# Tuning a nanobody against L-rhamnose mutarotase

The nanobody examined here covers a patch of helices and loops on a bacterial L-rhamnose mutarotase. The patch mixes two tryptophans and other nonpolar residues with charged side chains, most of them acidic.

Target sequence: MQRVAQIIRLKPEVIQEYKRIHAAVWPGVLEQIHGSGIRNYSIFLREPENLLFAYFEYHGDDLAADMARMADDPTTQEWWKVTDPMQSPLETIAEGEWWAGAEEVFHTD

Starting nanobody: QLQLVESGGGLVQAGGSMRLSCAASRNIDLWFMGWHRQAPGKQRELVAKIINEVPIYADSVKGRFTISRDNTKNTVYLQMNSLKVEDTAVYYCAATKRFGTEGYWGQGTQVTVSS

Predicted structure:
């Protein structure tokens, strides 16, 4: 099992809409998330800095392969066409990132 | 499976402007698109990239170059203003899929800036 933490900015003019659509995420998006081995997926918003923090636990065998499969899912692609314009990547993202990855520096059960 | 074709290059005087186009063979809505250049005897370097709506520029071109995309035409543009002789290079269009490890490249288009 692998823990993943990610950060991105949320545009201030879409905060209420972002919250609204995440209260009823499309069933096909949820199915793809679960089918990719992702569990305990949470997204937190910190205002007024407008930072989104994501946390999830990956239980599959090959994270890169599962992410590539998710990126090919038509329903997930349509979801990202809605959410990507609401977000602003950090200037320091690595190649291929949208959400910036974060290093785990502490864990306890 | 993604093909990229650059156009719009050529000869231009210093201080001039030029617009490059990159036509993609398929839908690029979720692709990370960019422009790189390689001057003679130098390594290929990033000029600009656009991640969805967010452009990122090399310091050497900030304020002079503008990257944009038209997803309905599957096309990426590079508007180059206030051109300098040091901008002379072959310009390449590049694409990366989200979570992908492979880059796709065009064949390049020559830009020559004369003094």
């Amino acid at each position: 099992m692998q823990r993943v933490a990610q950060i991105i900015r949320l545009k201030p003019e879409v905060i209420q809409e972002y919250k609204r659509i995440h209260a009823a995420v499309w069933p096909g998006v949820l199915e793809q998330i679960h089918g990719s081995g992702i569990r305990n997926y949470s997204i937190f918003l910190r205002e007024p800095e407008n930072l989104l923090f994501a946390y999830f636990e990956y239980h599959g065998d090959d994270l890169a392969a599962d992410m590539a499969r998710m990126a090919d899912d038509p329903t997930t692609q349509e979801w990202w066409k809605v959410t990507d314009p609401m977000q602003s990547p950090l200037e320091t993202i690595a190649e291929g990132e949208w959400w910036a990855g974060a290093e785990e520096v502490f864990h306890t059960d | 499976q993604l093909q990229l074709v650059e156009s719009g290059g050529g000869l231009v005087q210093a201080g001039g402007s030029m617009r490059l186009s990159c036509a993609a063979s398929r839908n690029i809505d979720l692709w990370f698109m960019g422009w790189h250049r390689q001057a003679p005897g130098k390594q290929r370097e990033l000029v600009a990239k656009i991640i969805n709506e967010v452009p990122i520029y090399a310091d050497s071109v900030k304020g002079r170059f503008t990257i944009s995309r038209d997803n309905t035409k599957n096309t990426v543009y590079l508007q180059m203003n206030s051109l300098k002789v040091e901008d002379t290079a072959v310009y390449y269009c590049a694409a990366t899929k989200r979570f992908g490890t492979e880059g796709y490249w065009g064949q390049g288009t020559q830009v020559t800036v004369s003094s």

All structures and binding effects described here come from computation, not from the bench. Residues are numbered sequentially along each chain, not by an antibody scheme. Each mutant is built on and compared with the current lead, initially the starting nanobody, and CDR1, CDR2 and CDR3 are the binder's three binding loops.

## R98S

Binder Arg98, in CDR3, lies against target Trp80 and Trp98 and forms a salt bridge with Asp84. With R98S, predicted association is strongly disfavored relative to the current lead. The mutant cannot be placed reliably on the target. Serine is short and uncharged, so it probably gives up both the tryptophan contacts and the ion pair.

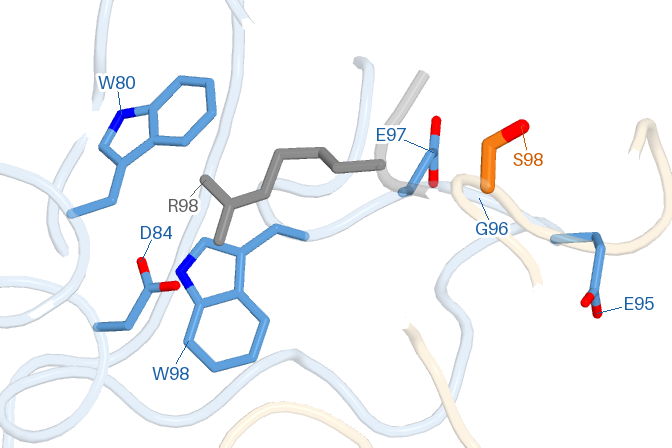
R98S overlaid on the lead's pose, with the old side chain gray, the new one orange, and target residues including Trp80, Asp84 and Trp98 blue. Dashes in these pictures mark polar contacts in a single prediction; the discussion ignores those that don't recur across predictions.

## K49H

In CDR2, binder Lys49 makes a salt bridge with target Glu95. The K49H form is predicted to grip the target about as tightly as the current lead. Histidine rests against Glu95, a contact that may offset the lost bridge. The lead keeps Lys49.

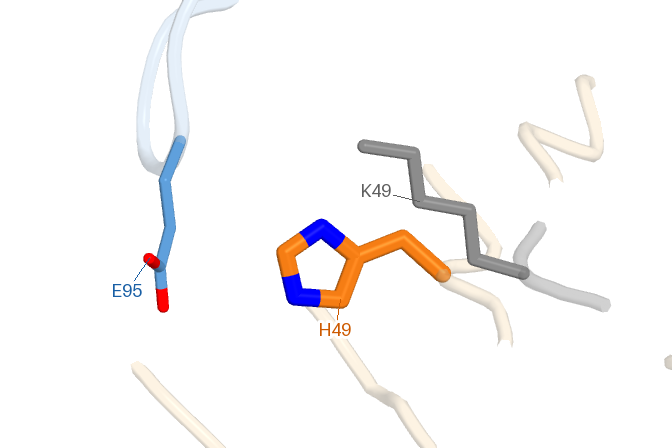
K49H beside target Glu95.

## D29K, K97N and R98N

All three original residues form salt bridges: binder Asp29 in CDR1 with target Lys81, and binder Lys97 and Arg98 in CDR3 with target Asp72 and Asp84, respectively. The binding prediction for this trio is a large loss, and no dependable bound structure emerges. The asparagines lack charge and binder Lys29 could repel target Lys81, though the effects cannot be separated.

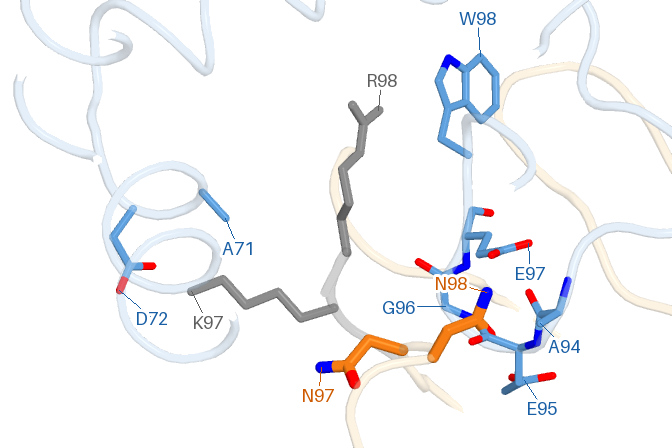
R98N and K97N overlaid on the lead's pose, near target Ala71, Asp72 and Trp98.

## R98L

Leucine replaces binder Arg98, offering a purely nonpolar side chain to the target's two tryptophans. Modelled association is heavily disfavored compared with the current lead, and the binding geometry is uncertain. Leucine can sit against aromatic rings, but it presumably lacks the reach and charge this site calls for.

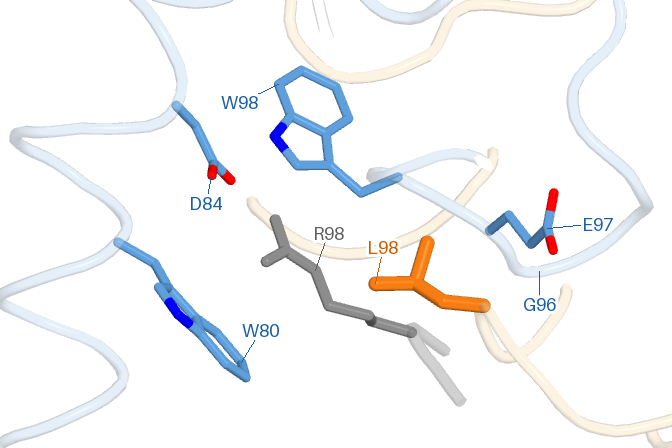
R98L superimposed on the lead's pose, with target Trp80, Asp84 and Trp98.

## T96I, R98K and F99L

In the binder's CDR3, Thr96 grazes target Glu95, Arg98 spans the tryptophans and Asp84, and Phe99 nestles against target Met67 and Trp80. The triple mutant is expected to grip far less tightly than the current lead, and its contacts cannot be assigned. Lysine keeps the charge but lacks arginine's flat guanidinium group, which suits both rings and carboxylates. That may matter, but so may the other two mutations.

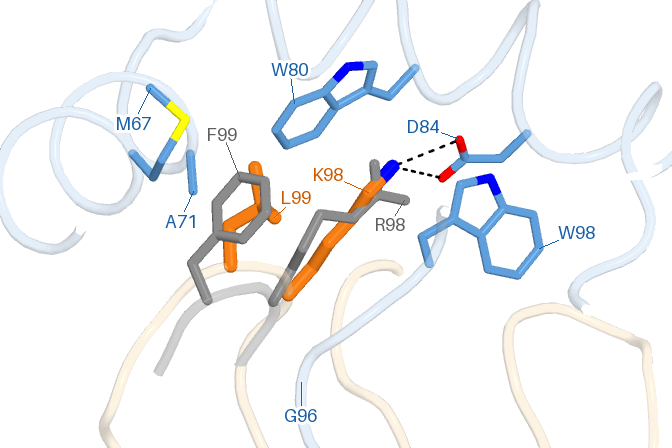
R98K and F99L with target Met67, Trp80, Asp84 and Trp98.

## E53V

Binder Glu53, in CDR2, has no persistent contact with the target. The computed result for E53V is essentially no change in binding. Valine finds no partner either, which likely explains why removing the charge matters so little. The current lead stays.

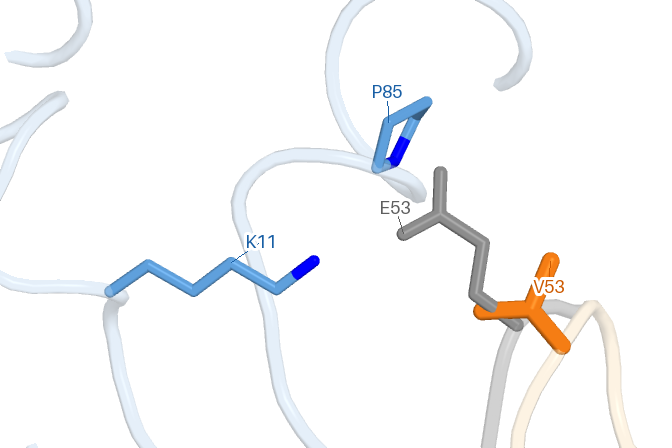
E53V with target Lys11 and Pro85.

## V54T and K97R

Binder Val54, in CDR2, brushes target Pro89, while binder Lys97 pairs with target Asp72. With both mutations, predicted association is on par with the current lead. Thr54 makes no lasting contact, whereas Arg97 keeps the salt bridge and hydrogen-bonds to the backbone of target Ala71. The swaps may both be neutral or may cancel, and neither is carried forward.

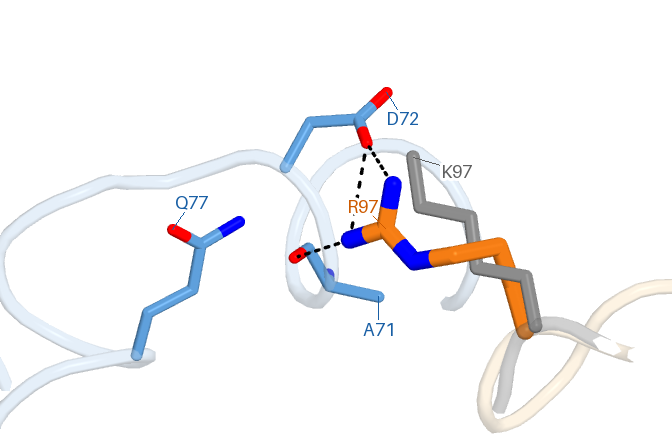
K97R near target Ala71, Asp72 and Gln77.

## N52H

Binder Asn52, in CDR2, leans on target Trp98. The N52H form is modelled as holding the target about as tightly as the current lead. Histidine retains that contact and also touches and hydrogen-bonds to target Asp84. The new bond may only repay the cost of displacing water from the carboxylate, and the mutation is not kept.

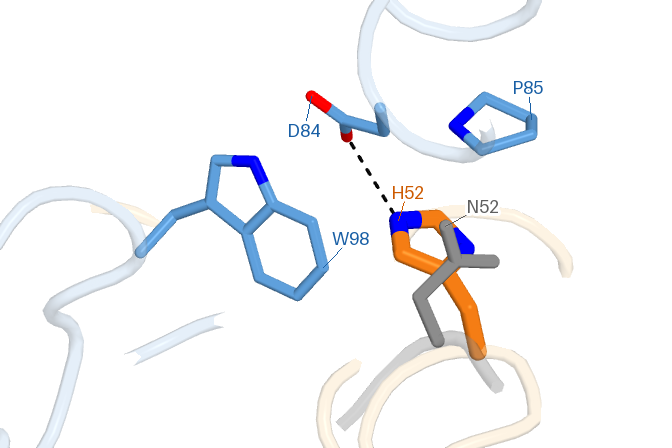
N52H beside target Asp84, Pro85 and Trp98.

## R98M

Methionine, long and flexible, takes the place of binder Arg98 beside the target's tryptophans and Asp84. The forecast for binding is a large loss, with no trustworthy placement of the nanobody. Since methionine mimics much of arginine's stem, the result suggests that the charged tip is important.

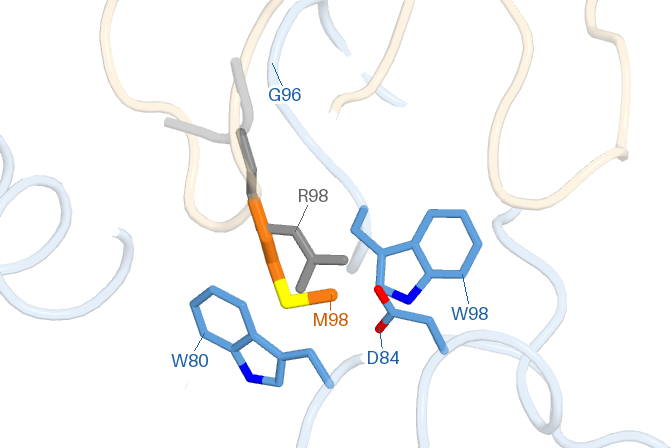
R98M with target Trp80, Asp84, Gly96 and Trp98.

## K97H and R98L

These mutations replace the binder's salt-bridge partners for target Asp72 and Asp84. Computed association is strongly disfavored relative to the current lead, and the bound arrangement is unresolved. R98L alone has a similar outcome, so this mutant says little about histidine at binder position 97.

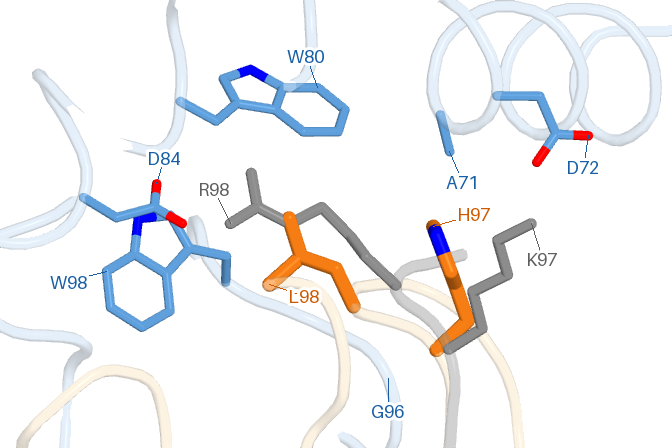
R98L and K97H overlaid on the lead's pose, near target Asp72, Trp80, Asp84 and Trp98.

## I51F and R98N

Binder Ile51, in CDR2, contacts target Ile93 and Trp98, sharing the latter with binder Arg98. The double mutant is predicted to hold on far more loosely than the current lead, with no well-defined interface. Losing the arginine is a plausible cause by itself, leaving the effect of the bulkier phenylalanine unknown.

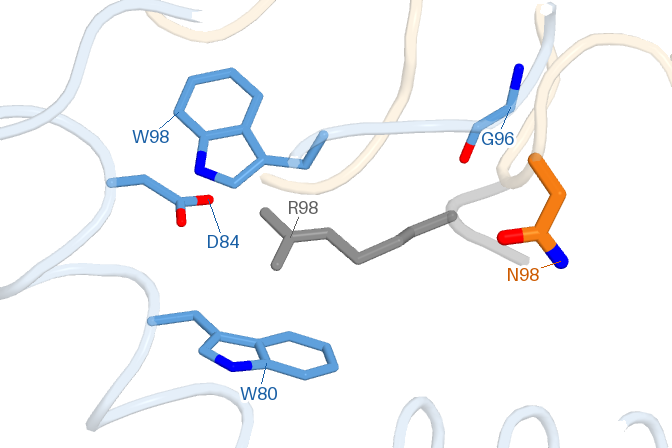
R98N superimposed on the lead's pose, with target Trp80, Asp84 and Trp98.

## N52R

Arginine replaces binder Asn52, the CDR2 neighbor of target Trp98. The binding prediction for N52R is a gain, and this mutant becomes the current lead. Arg52 stays against Trp98 and reaches target Asp84 to form a salt bridge. Histidine touches the same two residues without a predicted benefit, so a full positive charge probably makes the difference.

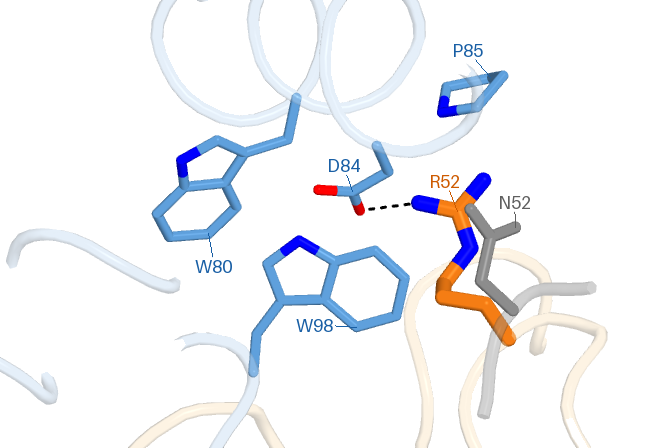
N52R with target Trp80, Asp84, Pro85 and Trp98.

## K49S

In the current lead, which carries N52R, binder Lys49 only skims target Ile93. With K49S, modelled association is strongly disfavored, and no reliable complex results. So faint a contact does not explain the drop. Histidine is tolerated here in the starting nanobody, so a larger side chain may support neighboring binder residues in a way serine cannot.

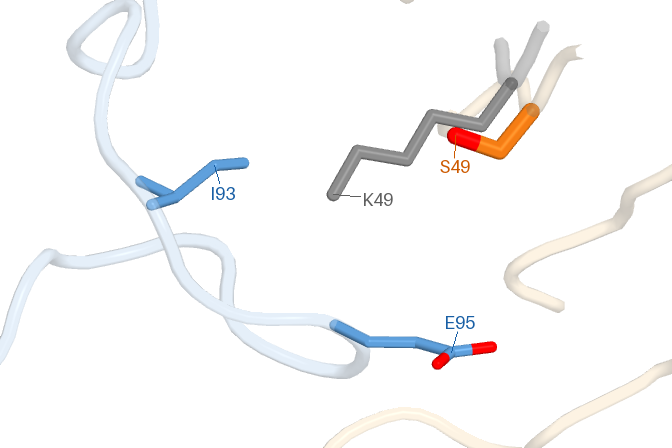
K49S near target Ile93 and Glu95.

## T96N and R98V

Binder Thr96 now touches and hydrogen-bonds to target Glu95, while binder Arg98 keeps its tryptophan and Asp84 contacts. This form is expected to grip much less tightly than the current lead, and its position on the target is unclear. Short, uncharged valine likely repeats the problem of other Arg98 replacements, masking any effect of T96N.

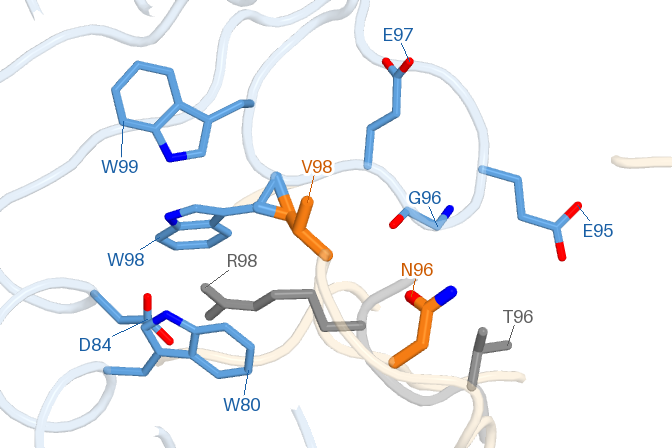
R98V and T96N with target Trp80, Asp84, Glu95 and Trp98.

## D29E and G100V

In the current lead, binder Asp29 only just reaches target Lys81, and binder Gly100, in CDR3, grazes target Glu95 and Gly96. The computed verdict on binding is a gain, and both mutations join N52R in the lead. Glu29, one carbon longer than aspartate, lies along Lys81 and forms a salt bridge with it. Val100 adds a nonpolar contact with target Ala68. Either or both could account for the improvement.

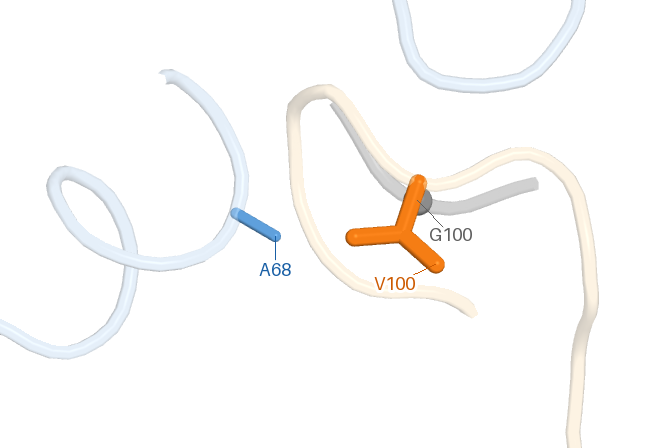
G100V beside target Ala68.

## I51P, T96V and G103P

Binder Ile51 sits against target Ile93 and Trp98, binder Thr96 hydrogen-bonds to target Glu95, and Gly103 in the binder's CDR3 has no stable target contact. With all three mutations, predicted association is favored over the current lead, and they are kept.

Pro51 preserves the isoleucine's contacts, Val96 rests on Glu95 without the hydrogen bond, and Pro103 lightly touches Glu95. Unmutated binder residues also gain contacts: Lys49 hydrogen-bonds to the backbone of target Ile93, Val54 meets target Trp98, and Ile56 meets target Glu91. Proline restricts backbone motion, so the loops may be seated differently, but no single mutation can take the credit.

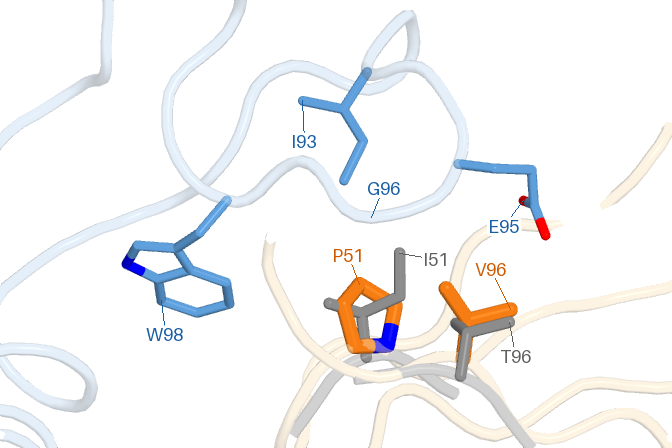
I51P and T96V with target Ile93, Glu95, Gly96 and Trp98.

## The resulting nanobody

The best design of the series carries D29E, I51P, N52R, T96V, G100V and G103P. Its predicted binding is far better than that of the starting nanobody, and its interface is modelled with confidence.

Final sequence: QLQLVESGGGLVQAGGSMRLSCAASRNIELWFMGWHRQAPGKQRELVAKIPREVPIYADSVKGRFTISRDNTKNTVYLQMNSLKVEDTAVYYCAAVKRFVTEPYWGQGTQVTVSS

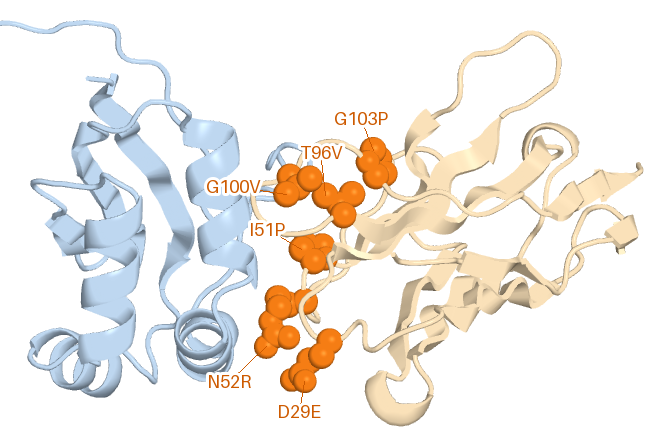
The whole final complex, with the target pale blue, the binder pale orange, and side chains that differ from the start as orange spheres.

## What this target wants from a binder

The predictions favor arginine at binder positions 98 and 52, where both pair with target Asp84 and lie against Trp98, with Arg98 also contacting Trp80. The favored design has further ion pairs, from a positive residue at binder position 97 to target Asp72 and from binder Glu29 to target Lys81.

Nonpolar binder side chains supply most of the remaining interface. Leu30, Phe99 and Val100 cover the target's helical surface, while Phe32, Pro51, Val54, Ile56 and Val96 cover its loop from Pro89 to Trp98. Apart from N52R, the retained mutations are supported only as groups.

The predictions argue most consistently against replacing binder Arg98. Serine, leucine and methionine each bring a large computed loss, as does every tested combination that removes it. They also disfavor shrinking binder Lys49 to serine, whereas position 53 tolerates valine. An extra hydrogen bond does not by itself guarantee better predicted binding, and the clearest computed gain from a single mutation comes from placing a second positive charge beside target Asp84.